Interviewer: What surface does the binder cover?

Designer: A stretch of beta strands, with neighbouring loops and a helical patch, on an (S)-ureidoglycine aminohydrolase cupin domain-containing protein from Oceanospirillales. The structures are models, and each verdict on binding is a prediction drawn from them, not a measurement.

Interviewer: The target sequence is: MSSTKIIDFKKSTVSPAVSVVDAERRISGAPEQSLQNIYAAESQKLLSGTWSSEIGKWSVDYSHRHEFCYLVHGHIVLTDEDGEESTFKAGDAFVIPVGFKGSWEVIEPVTKYYVIYNTP

The starting 71-residue minibinder is: QEEESEEEEEEEMREYFKQVLKKLKRYAKTNGHSKAARQLIALAEALLNNGKNFREEARQIMQLILLFFFA

What happens with valine in place of the binder's Phe69?

Designer: Predicted binding is improved. In helix 3, Phe69 makes a backbone hydrogen bond to target Arg65, while valine only grazes Arg65 and Arg25. Elsewhere, binder Arg26 gains contact with target His64, among other shifts, so removing the ring may let the binder settle differently. This becomes the parent sequence.

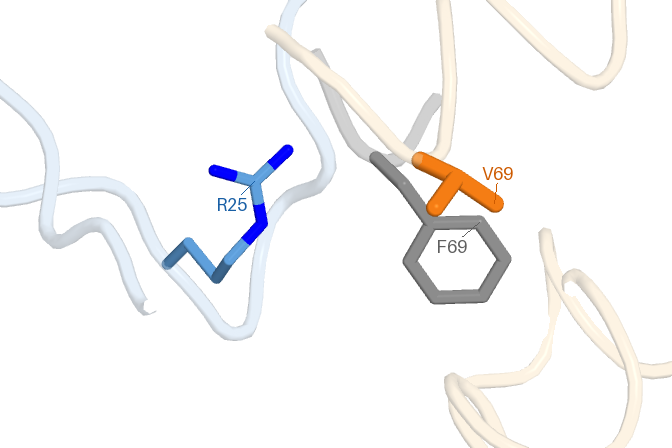
Valine in place of Phe69 near target Arg25, with the old side chain gray, the new one orange and target residues blue. In every panel, a dashed line is a polar contact in that particular model; only those that persist from model to model count as bonds in the text.

Interviewer: And isoleucine in place of Leu67?

Designer: It scores below the parent sequence. This helix 3 leucine spans two target strands, Ala17 to Ser19 and Gln33 to Leu35. Isoleucine loses Ala17 and Val18, probably because it branches nearer the backbone. Leucine stays.

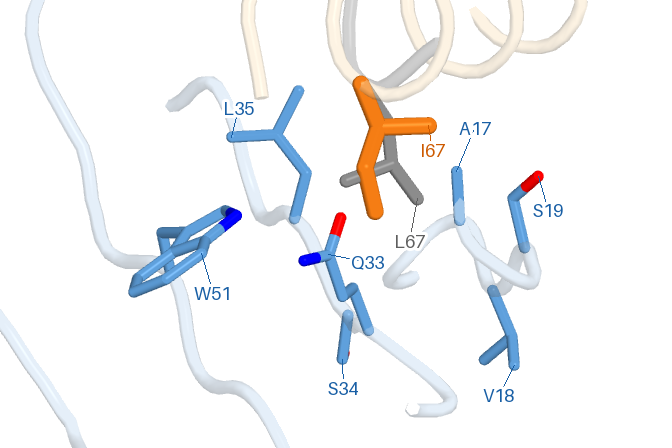
Isoleucine in place of Leu67, near target Ala17, Val18 and Leu35.

Interviewer: What about serine in place of Gln1, phenylalanine in place of Gln19, histidine in place of Asn31 and tyrosine in place of Phe70?

Designer: The modelled interaction gets stronger. Tyr70 keeps phenylalanine's contacts with target Arg65 and Ile116 and adds a hydrogen bond to Asn118, plausibly through its hydroxyl. Phe19 in helix 1 rests on target Gln44, and loop residue His31 on target Glu24 and Arg25, firming up marginal contacts. Position 1 has no steady partner. The credit cannot be divided, and all four enter the parent sequence.

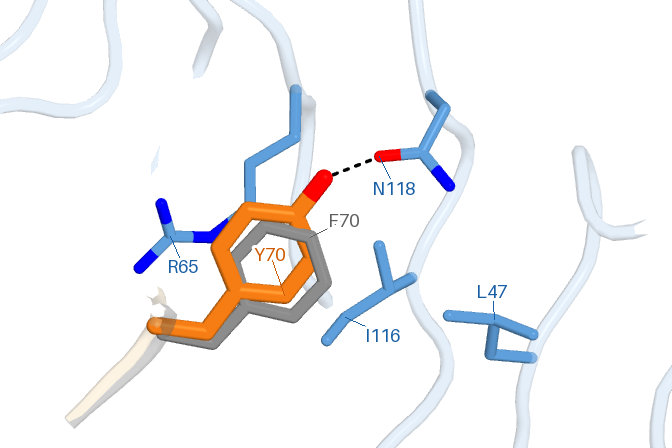
Tyrosine in place of Phe70, near target Arg65, Ile116 and Asn118.

Interviewer: Then phenylalanine in place of Leu64, glutamine in place of Leu66, proline in place of Tyr70 and glutamate in place of Ala71?

Designer: Predicted binding is greatly reduced. Proline loses target Ile116 and Asn118, and glutamine loses Asn37 and Leu47. Glutamate gives up backbone hydrogen bonds to target Arg25 and Trp58 and approaches the similarly charged Asp61. Phenylalanine keeps target Ala17. Both lost packing and repulsion may contribute.

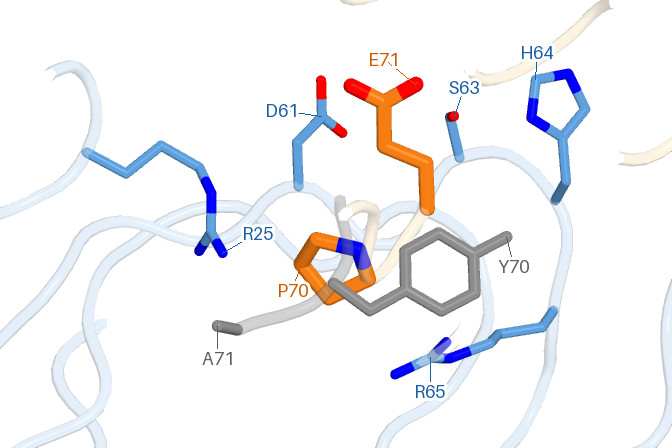
Glutamate in place of Ala71 and proline in place of Tyr70, near target Asp61 and Arg65, with the old binder overlaid on the new pose.

Interviewer: How does methionine in place of Leu66 fare?

Designer: It scores far below the parent sequence. Leucine, in helix 3, lies against target Asn37 and Leu47; methionine trades Leu47 for Leu35. Binder Ala71 also loses its bond to target Trp58. Both side chains are hydrophobic, so shape seems to matter.

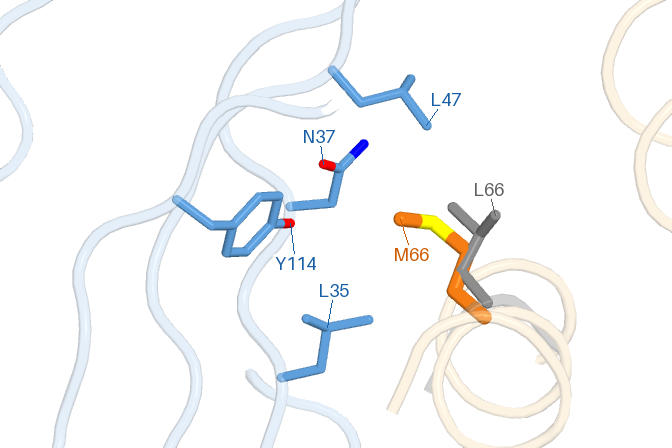
Methionine in place of Leu66, near target Leu35, Asn37 and Leu47.

Interviewer: And methionine in place of Tyr16?

Designer: Predicted binding is essentially unchanged. Either side chain reaches from helix 1 to target Ser43 and Gln44, suggesting the ring is dispensable. The parent sequence keeps tyrosine.

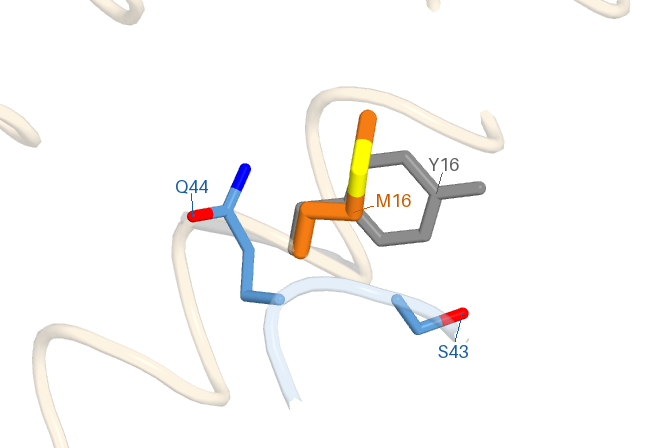
Methionine in place of Tyr16, near target Ser43 and Gln44.

Interviewer: What about leucine in place of Ala36?

Designer: That candidate is a much poorer predicted binder. In helix 2, alanine just brushes target Asp22, and leucine just brushes Ser19. Packing elsewhere shifts, loosening between binder Tyr70 and target Asn118, so the extra bulk may displace the binder.

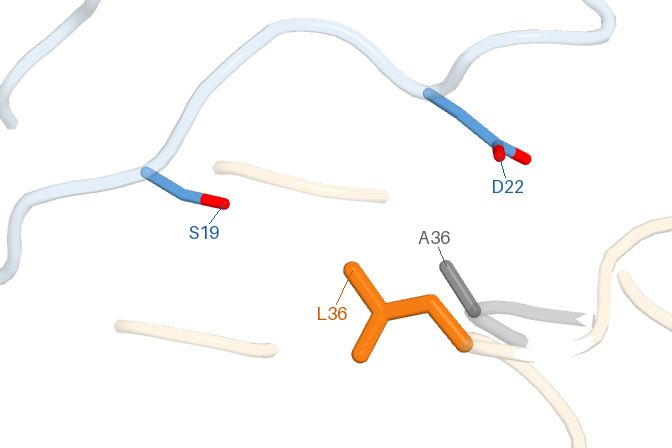
Leucine in place of Ala36, near target Ser19 and Asp22.

Interviewer: What does isoleucine in place of Leu67 do in the current parent sequence?

Designer: The modelled interaction gets weaker. Target Ala17 and Val18 again drop out of reach. The same loss in two backgrounds supports a preference for leucine's shape.

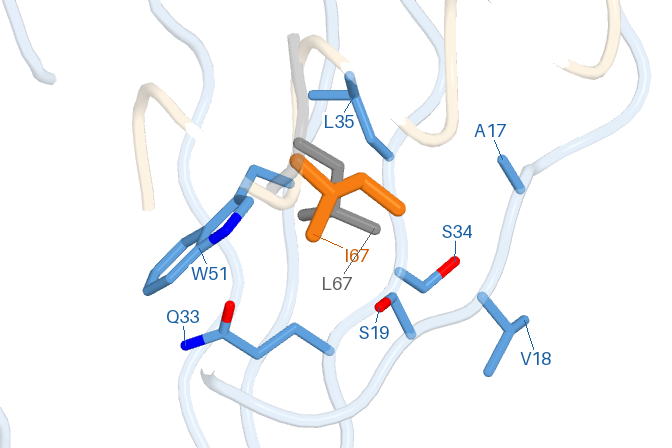
Isoleucine in place of Leu67, near target Ala17, Val18 and Ser19.

Interviewer: Consider glutamine in place of Arg26, tyrosine in place of both Leu66 and Phe68, and isoleucine in place of Val69.

Designer: Predicted binding is sharply reduced. Tyr66 adds a hydrogen bond to target Gln44, Tyr68 keeps phenylalanine's contacts, and Ile69 stays peripheral. But position 26 loses target His64, and binder Tyr27 loses its hydrogen bonds to target Asp22 and Arg25. Those losses may outweigh the gain.

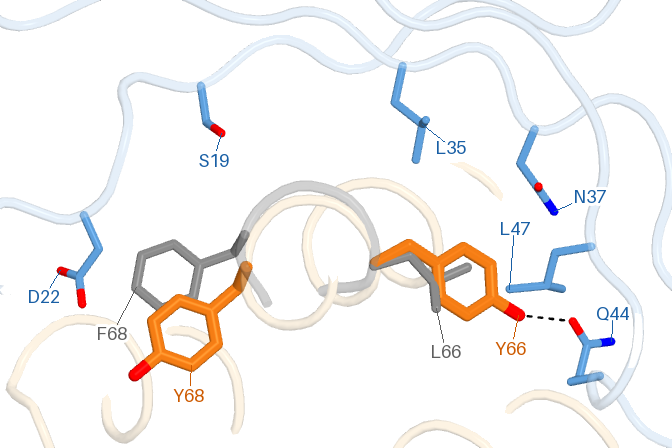
Tyrosine in place of Leu66 and Phe68, near target Asp22, Gln44 and Leu47.

Interviewer: And lysine in place of Arg26, tyrosine in place of Gln63, tryptophan in place of Leu64 and lysine in place of Leu67?

Designer: This candidate scores far below the parent sequence. Its placement on the target is too uncertain to read contacts from. Putting a charge into Leu67's snug site could be costly, but that is conjecture.

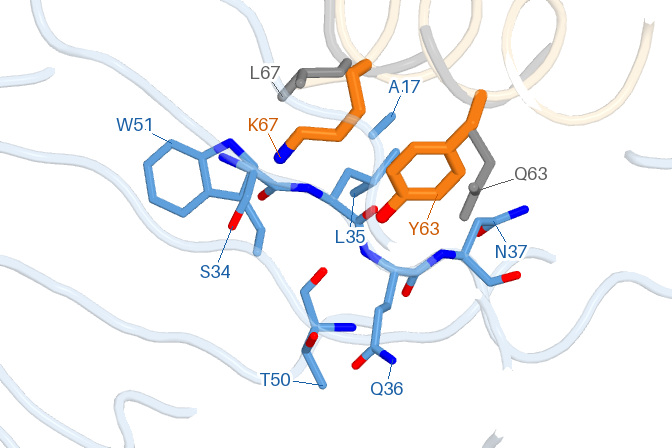
Tyrosine in place of Gln63 and lysine in place of Leu67, overlaid on the parent's pose near target Ala17, Leu35 and Asn37.

Interviewer: What about glutamine in place of Phe19, alanine in place of Gly32, asparagine in place of Gln63 and glutamine in place of Tyr70?

Designer: It is a poorer predicted binder. Gln63 hydrogen-bonds to the target backbone at Ser15 and Asn37; asparagine, one carbon shorter, does not. Gln70 loses target Ile116 and Asn118, Gln19 only skims target Gln44, and position 32 stays marginal. No single cause is isolated.

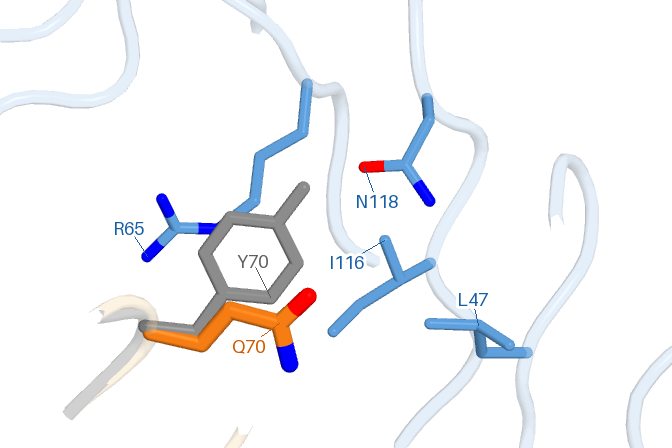
Glutamine in place of Tyr70, near target Arg65, Ile116 and Asn118.

Interviewer: And arginine in place of Glu15?

Designer: It scores about level with the parent sequence. Neither side chain at this helix 1 position steadily touches the target, which probably explains why reversing the charge matters little. Glutamate stays.

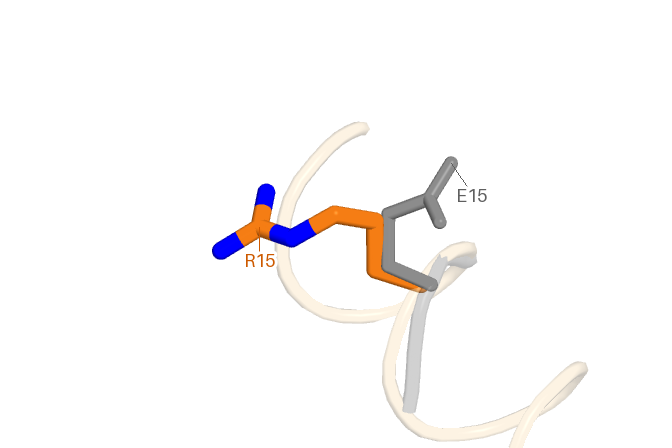
Arginine in place of Glu15, with no target residue close enough to draw.

Interviewer: How about lysine in place of Ala36?

Designer: The modelled interaction gets much weaker. Lysine gains hydrogen bonds to target Ser19 and the Val20 backbone, but binder Tyr27 loses its bonds to target Asp22 and Arg25. Taken with leucine's result, this suggests position 36 needs to be small.

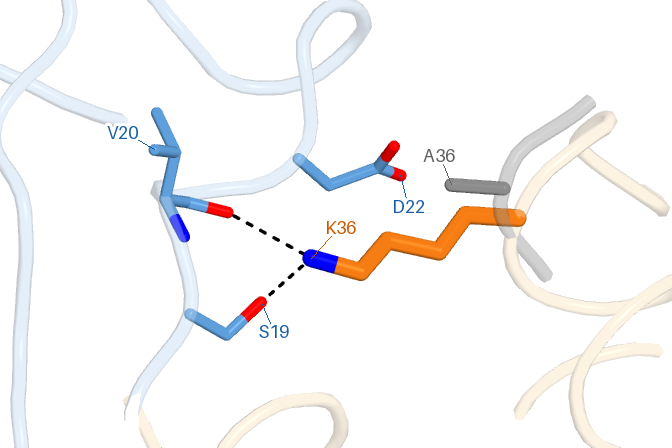
Lysine in place of Ala36, near target Ser19, Val20 and Asp22.

Interviewer: Then tyrosine in place of Phe19, proline in place of Gly32, and methionine in place of both Gln60 and Leu67?

Designer: Predicted binding is greatly reduced, and the contacts don't explain it well. Tyr19 and Met67 keep their predecessors' partners, and Met60 settles onto target Pro16 and Ala17. Proline might strain the loop, where binder His31 loses target Arg25, but it is never tried alone.

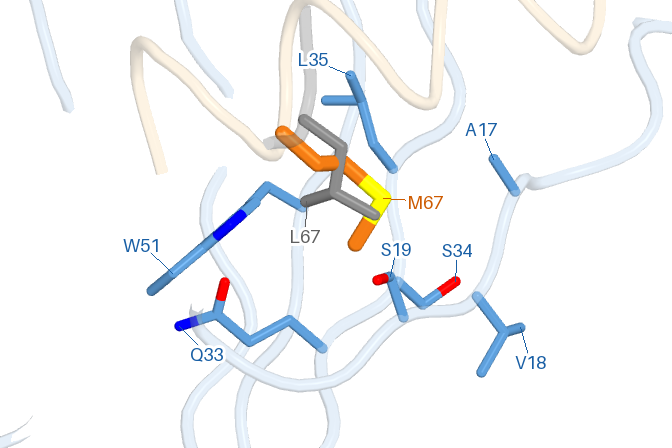
Methionine in place of Leu67, near target Ala17, Gln33 and Leu35.

Interviewer: What happens with histidine in place of Gln63?

Designer: It scores below the parent sequence. Histidine keeps glutamine's bonds to the target backbone, adds one at Leu35 and packs more widely. However, binder Leu66, Tyr70 and Ala71 each lose a contact, so accommodating the ring may unseat the end of helix 3.

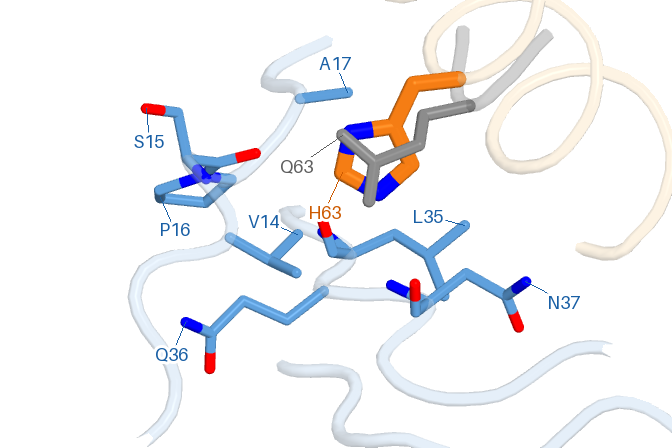
Histidine in place of Gln63, near target Ser15, Leu35 and Asn37.

Interviewer: And methionine in place of Tyr16, tyrosine in place of Phe19, glutamate in place of Arg26 and lysine in place of Leu64?

Designer: That makes a poorer predicted binder. Met16 and Tyr19 still meet target Gln44, while Lys64 swaps contact with target Ala17 for a hydrogen bond to the Val18 backbone. Glu26 loses target His64, one of several possible causes.

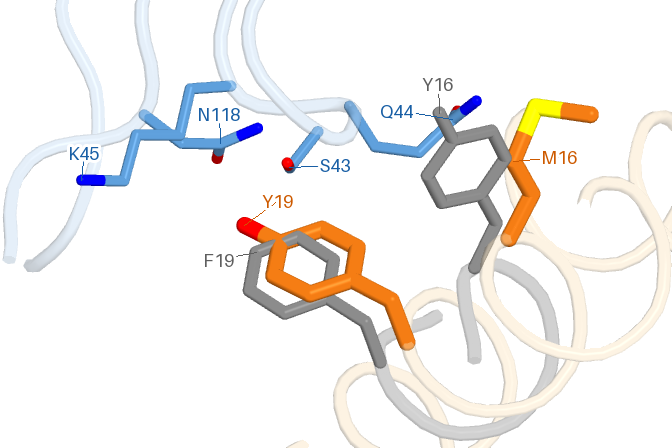
Tyrosine in place of Phe19 and methionine in place of Tyr16, near target Ser43 and Gln44.

Interviewer: What about lysine in place of Gln63?

Designer: The modelled interaction gets far weaker. Lysine bonds to target Ser15 but loses Asn37, and binder Leu66 and Ala71 again lose contacts. Glutamine's amide both donates and accepts hydrogen bonds, whereas lysine only donates, which may prevent it bridging the two sites.

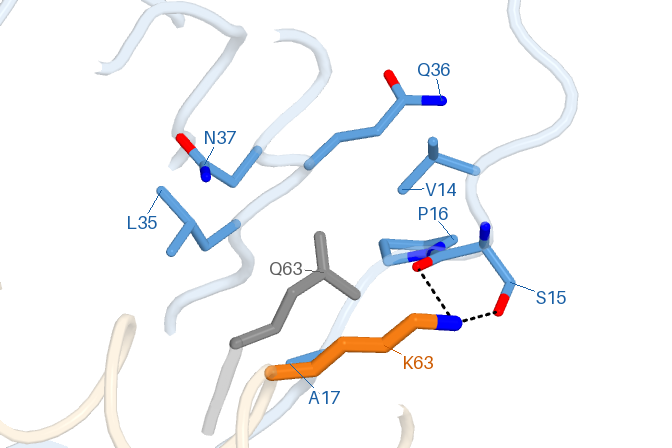
Lysine in place of Gln63, near target Ser15 and Asn37.

Interviewer: And glutamate in place of Arg26 by itself?

Designer: Predicted binding is reduced. Arginine extends from helix 1 to target His64, while glutamate finds no steady partner, and binder His31 slips off target Arg25. Either the shorter reach or the reversed charge could be responsible.

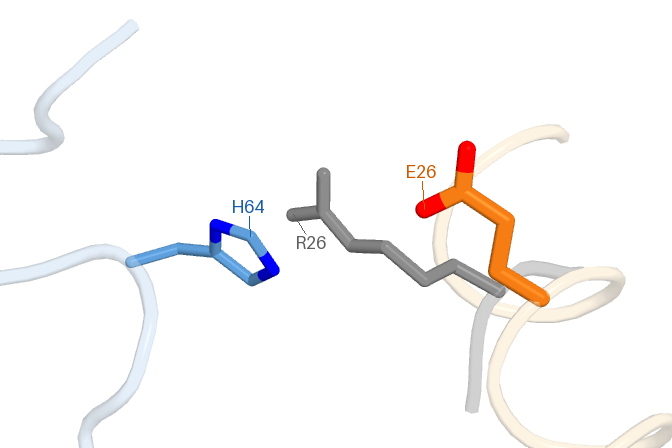
Glutamate in place of Arg26, near target His64.

Interviewer: Which candidate is best overall?

Designer: The third, which scores far above the start and has a confidently predicted interface. It carries Ser1, Phe19, His31, Val69 and Tyr70, and reads: SEEESEEEEEEEMREYFKFVLKKLKRYAKTHGHSKAARQLIALAEALLNNGKNFREEARQIMQLILLFVYA

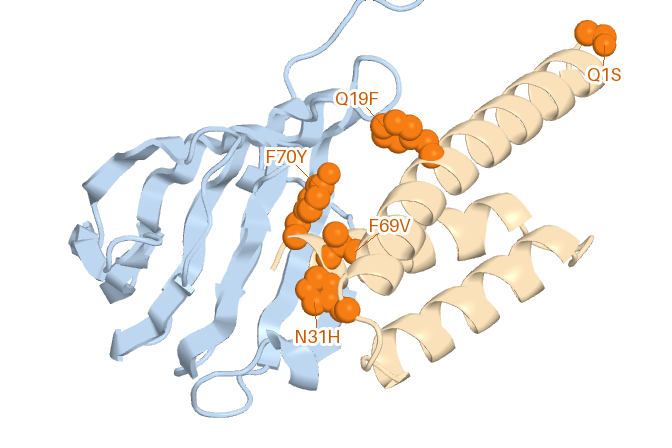
The final complex, with the target pale blue, the binder pale orange and side chains that differ from the start as orange spheres.

Interviewer: So what does this target want from a binder?

Designer: The predictions favor a closely fitted helix 3: glutamine at 63 bridging the target backbone at Ser15 and Asn37, leucine at 66 against target Leu47, and leucine at 67 across the two strands. Valine is preferred to phenylalanine at 69, and Phe68 and Ala71 make backbone hydrogen bonds to target Arg25.

Around that core, they favor arginine at 26 against target His64, Tyr27 bonded to target Asp22 and Arg25, and a small residue at 36. The rings of Phe19, His31 and Tyr70 are supported only as a group, while positions 15 and 16 each tolerate the substitution tried.

They disfavor bulk at 36, glutamate at 26, histidine or lysine at 63, and even similar hydrophobic replacements at 66 and 67. Extra contacts at one position often fail to improve predicted binding when established ones are lost elsewhere.